# Design review: a helical minibinder against a DUF2513 domain-containing protein

The binder covered a surface formed mainly by two loops of a DUF2513 domain-containing protein from Bacillota. Each loop offered an arginine beside a patch of nonpolar side chains.

Target sequence, possibly one domain of the protein: MKLNPDCIRDILLAVEENTGYRKELQISRALPLPEQLQKYDFETVAYHAKQCIMAGLLVKGHPFLRVEIPIADLTPAGHDFLANIRADTNWNRVKQKAKSVGSESLSILIQIASQVITSMLTQLHGF

Starting binder, 63 residues: SMTKKIVQKLKYAVYHIVLGEVKRLAASGRDAQGEIDATNDWHERFLDRMDQIVKEDEEAQAQ

One target loop carried R29, A30, L31 and P32, and the other F64, L65, R66, V67 and E68. The binder's first helix lay against the nonpolar residues, while acidic side chains on its second helix faced the arginines. All structures and effects on binding described here came from computation rather than experiment. Each trial was built on and compared with the working design, the best one up to that point.

## Trial 1: D37Y

Calculations indicated that D37Y strongly disfavored complex formation. D37, on the binder's second helix, had formed a salt bridge with target R66. Tyrosine removed the charge and added bulk, either of which may have mattered, but the variant could not be placed reliably on the target.

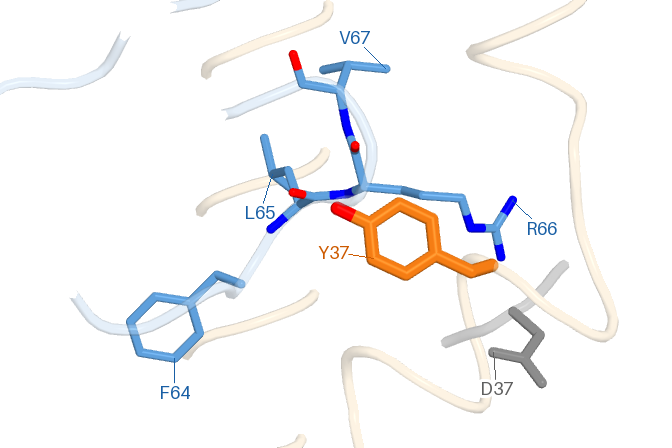
D37Y overlaid on the earlier pose near target F64, L65, R66 and V67, with the old side chain gray, the new one orange and target residues blue. Each close-up shows one of several predicted models, with close polar atoms joined by dashes; the text counts only contacts that most of the models share.

## Trial 2: K11H

With K11H on the binder, predicted affinity fell far below that of the working design. K11, on the first helix, had only grazed target R29 and A30, and the histidine variant had no dependable binding geometry. Such light contact did not explain so large a loss.

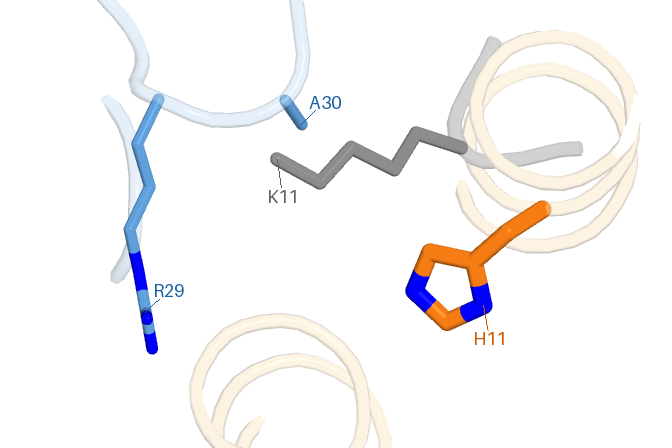
K11H overlaid on the earlier pose beside target R29 and A30.

## Trial 3: D48A

The next replacement was D48A, and the computed outcome was a decline in binding. D48, on the second helix, had formed a salt bridge with target R29, whereas alanine made no lasting contact. Binder E44 also stopped packing against target R66. A new hydrogen bond from binder Q8 to the backbone of target A30 apparently did not make up for the lost charge pair.

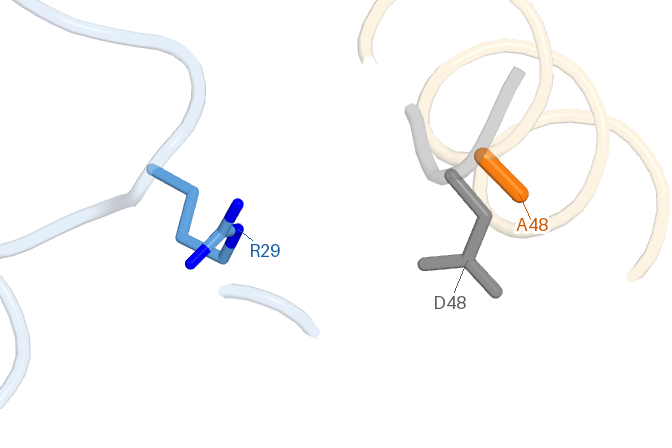
D48A beside target R29.

## Trial 4: Q8K, H43Y and D48E

For Q8K, H43Y and D48E together, predicted affinity was sharply down. On the first helix, Q8 had brushed target A30, L31 and P32. On the second, H43 had lightly touched target A30, L65 and V67, and D48 had paired with R29. No trustworthy complex emerged, and the loss could not be assigned to any one replacement.

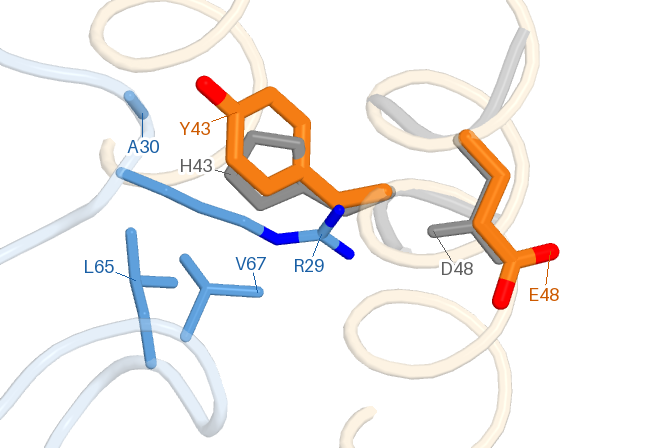
H43Y and D48E overlaid on the earlier pose near target R29, A30, L65 and V67.

## Trial 5: D48Y

D48Y was predicted to weaken binding. Tyrosine gave up the salt bridge with target R29 and found no stable contact in exchange. Packing was also lost between binder E44 and target R66, and between binder L47 and target R29. Aromatic rings can stack against arginine, but no such interaction appeared here.

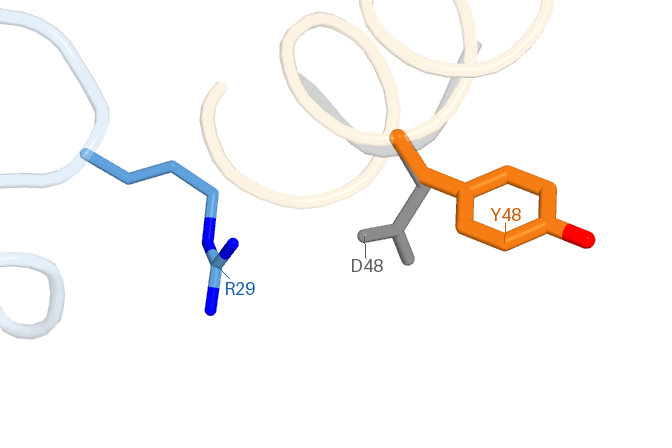
D48Y beside target R29.

## Trial 6: D48M

Calculations indicated that D48M disfavored complex formation. Methionine did not hold target R29, and the same packing by binder E44 and L47 disappeared, along with the salt bridge from binder D51 to R29. Small, aromatic and flexible neutral side chains had all fared worse at position 48, suggesting that aspartate's charge pairing mattered more than filling space.

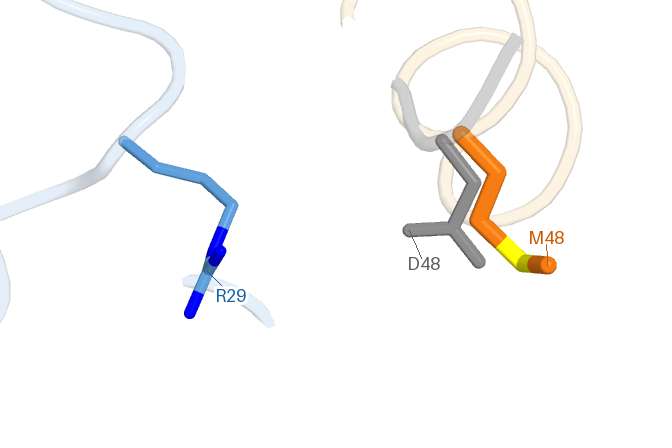
D48M beside target R29.

## Trial 7: D41L

The D41L variant had lower predicted affinity than the working design. D41, on the second helix, had formed a salt bridge with target R66, which leucine only skimmed. Leucine branches much like aspartate but is nonpolar, so the missing carboxylate was the likely cause. The starting sequence remained the working design.

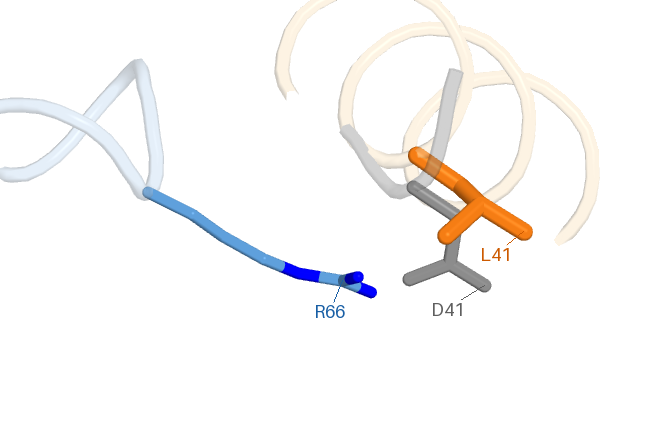
D41L beside target R66.

## Trial 8: V14T

V14T was introduced on the first helix, and the computed outcome was an improvement in binding. Neither valine nor its more polar counterpart threonine made sustained contact with the target. Nearby, however, binder Y15 gained packing against target E68, and binder V18 against target L65. The benefit was probably indirect, perhaps a small change in how the helix sat. V14T was carried forward.

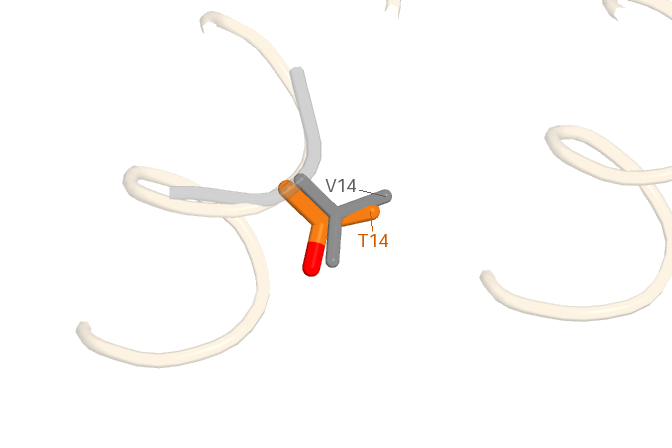
V14T, with no target residue close enough to be drawn.

## Trial 9: Y12T

For Y12T, predicted affinity was up. Y12, on the first helix, had rested against target L31, while threonine only brushed A30, L31 and P32. In exchange, binder Q8 gained a hydrogen bond to the backbone of target A30, and binder K11 packed against the same residue. Removing the bulky ring may have let the helix settle closer to this loop. Y12T joined the working design.

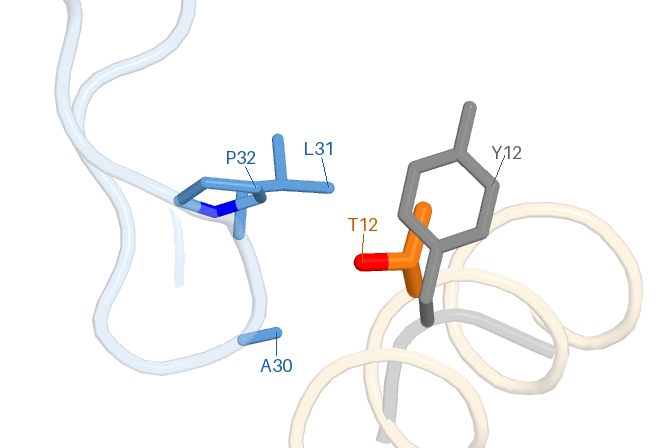
Y12T near target A30, L31 and P32.

## Trial 10: T3V, N40E and H43F

Together, T3V, N40E and H43F were predicted to improve binding. Position 3, on the first helix, had no persistent target contact before or after. On the second helix, E40 kept asparagine's packing against target R66 and its hydrogen bond to that residue's backbone, and added contact with L65. F43 nestled against target A30 and V67, which histidine had only grazed. The salt bridge from binder D37 to target R66, which had lapsed along the way, returned.

Phenylalanine plausibly suited the nonpolar patch, and glutamate the neighborhood of an arginine, but their contributions were not separated. All three replacements were kept.

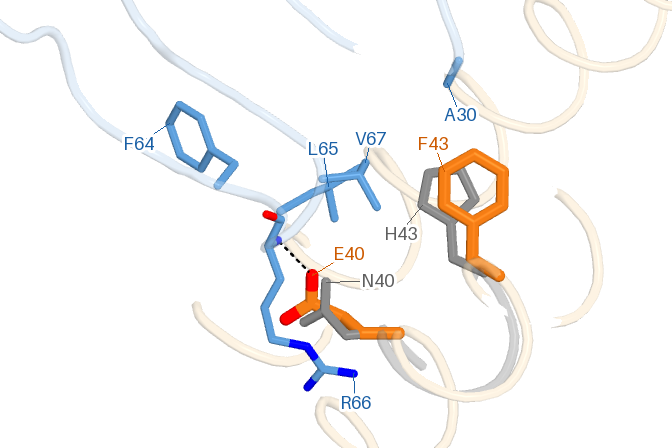
N40E and H43F near target A30, F64, L65, R66 and V67.

## Trial 11: K23R, D41E and L47Y

Calculations indicated that K23R, D41E and L47Y together strongly disfavored complex formation. K23, on the first helix, had lain against target F64. On the second, D41 had paired with target R66, and L47 had covered R29 and A30. Charges were preserved but every side chain grew, so crowding was a possible cause. Without a reliable model of the complex, that remained conjecture.

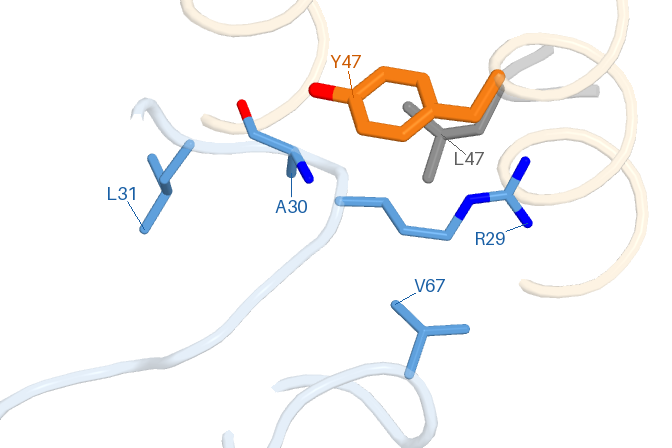
L47Y near target R29, A30, L31 and V67.

## Trial 12: Q8W, D37A and D48E

With Q8W, D37A and D48E, predicted affinity dropped far below that of the working design. Q8 had touched target P32 and hydrogen-bonded to the A30 backbone. Tryptophan spread across target R29, A30, L31 and P32 but lacked that bond. Binder A37 and E48 scarcely reached target R66 and R29, respectively, and both salt bridges were lost.

Broader packing apparently did not offset the missing polar interactions, although no replacement was isolated. E48 kept the charge yet lost the bridge, suggesting that side-chain length also mattered there.

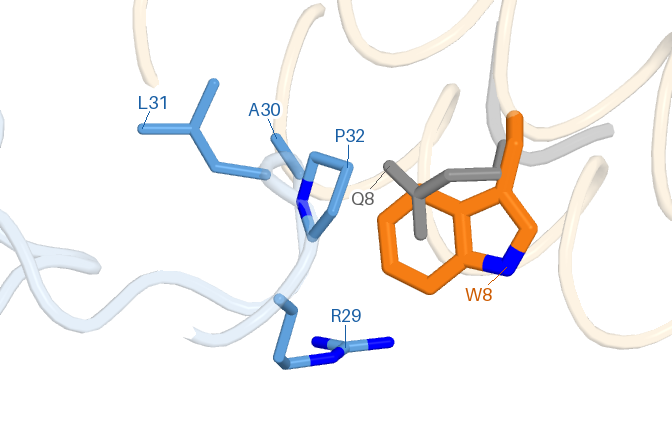
Q8W near target R29, A30, L31 and P32.

## Trial 13: D31N, A38E and E40N

The binder next received D31N, A38E and E40N, and the computed outcome was a steep decline in binding. Neither D31, in a binder loop, nor A38, on the second helix, had consistently touched the target. E40 had engaged target L65 and R66. The variant's placement was too uncertain to interpret. Asparagine at position 40 had supported a complex in earlier designs, so the reversion could not simply be blamed.

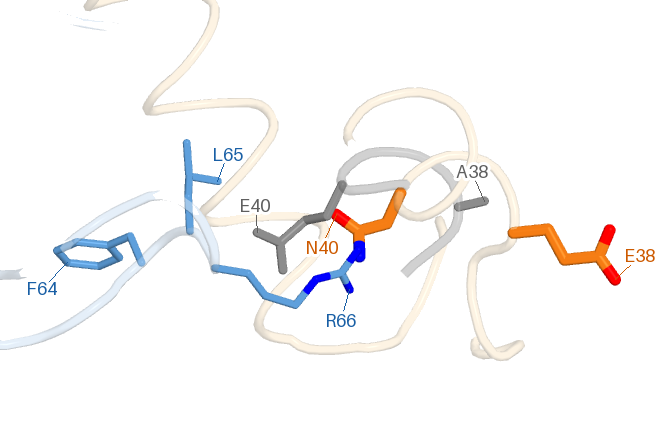
E40N and A38E overlaid on the earlier pose near target F64, L65 and R66.

## Trial 14: K11Y

For K11Y, predicted affinity was down by a wide margin. By this stage, binder K11 both packed against target A30 and donated a hydrogen bond to the R29 backbone. Tyrosine kept only the packing, and binder Q8 lost its bond to target A30 and its contact with P32. Taken with K11H, this suggested that the position suited a slender, flexible, positively charged side chain better than a ring.

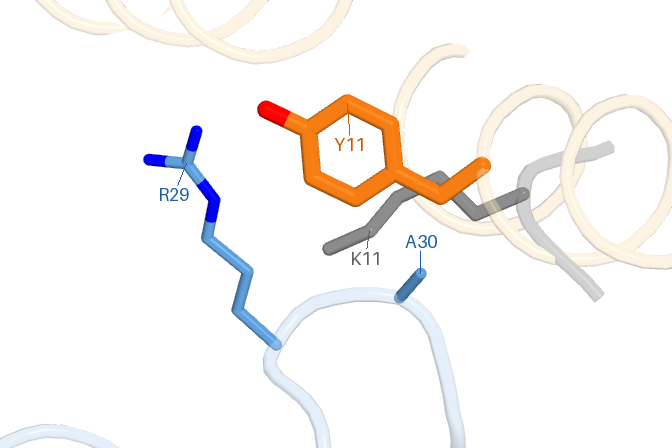
K11Y beside target R29 and A30.

## Trial 15: V22S

V22S was predicted to weaken binding greatly. V22, on the first helix, had sat against target L65, which serine hardly reached. A small polar side chain was probably a poor substitute for valine's methyl groups in shielding that leucine from water.

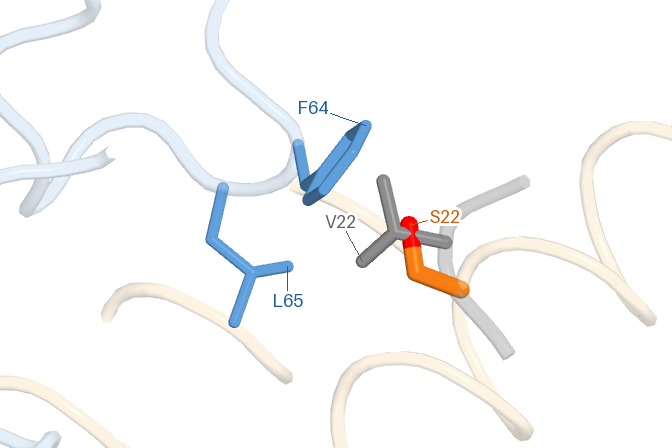
V22S near target F64 and L65.

## Trial 16: K23Q

Calculations indicated that K23Q disfavored complex formation. Lysine had lain against target F64, whereas glutamine made no lasting contact. Binder T12 gained hydrogen bonding to the backbone of target A30, but binder D37 lost its salt bridge with target R66. Lysine's long hydrocarbon stem and positive charge may both have suited the aromatic ring.

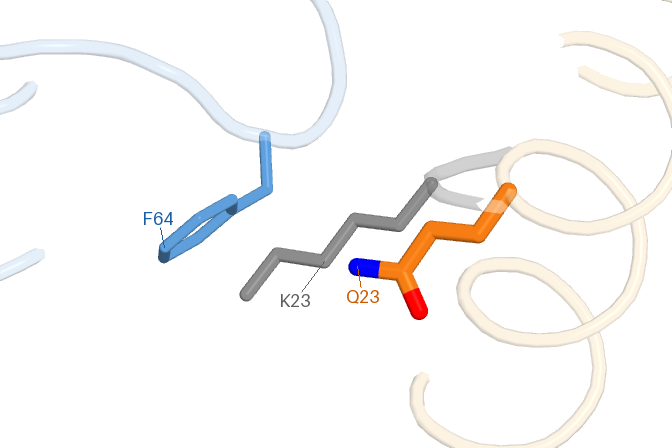
K23Q beside target F64.

## The resulting design

The best design came from trial 10 and carried T3V, Y12T, V14T, N40E and H43F. Its predicted binding was far better than that of the starting binder, and its interface was modelled with confidence.

Final sequence: SMVKKIVQKLKTATYHIVLGEVKRLAASGRDAQGEIDATEDWFERFLDRMDQIVKEDEEAQAQ

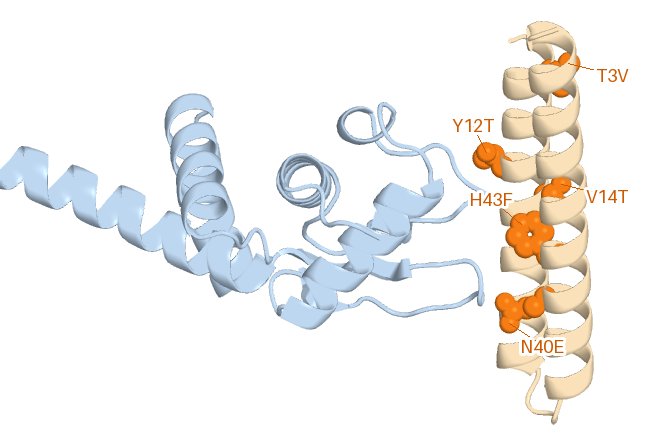
The whole final complex, with the target pale blue, the binder pale orange and side chains that differ from the start as orange spheres.

## What this target wanted from a binder

The predictions favored acidic side chains around both target arginines: binder D37, D41 and E44 at R66, and binder D48 and D51 at R29. Every neutral replacement tried at 37, 41 or 48 fared worse. Glutamate at 41 or 48 appeared only in unfavorable combinations, leaving aspartate the better-supported choice.

The favored design also covered both nonpolar patches. Binder Y15, V18, L19, V22 and K23 lay over target F64 and L65, with Y15 also reaching A30 and L31 and hydrogen-bonding to E68. Binder F43 met target A30 and V67, and binder L47 met R29 and A30. Single replacements supported a nonpolar residue at 22 and lysine at 23, while positions 15, 18, 19, 44 and 51 were never varied.

Binder Q8, K11, E40 and E44 supplied hydrogen bonds to the two loops, and the predictions preferred threonine at 12 and 14 despite little or no direct contact. They argued against rings at 11, a bulky tyrosine at 12, a small polar residue at 22, and giving up an arginine salt bridge for extra bulk.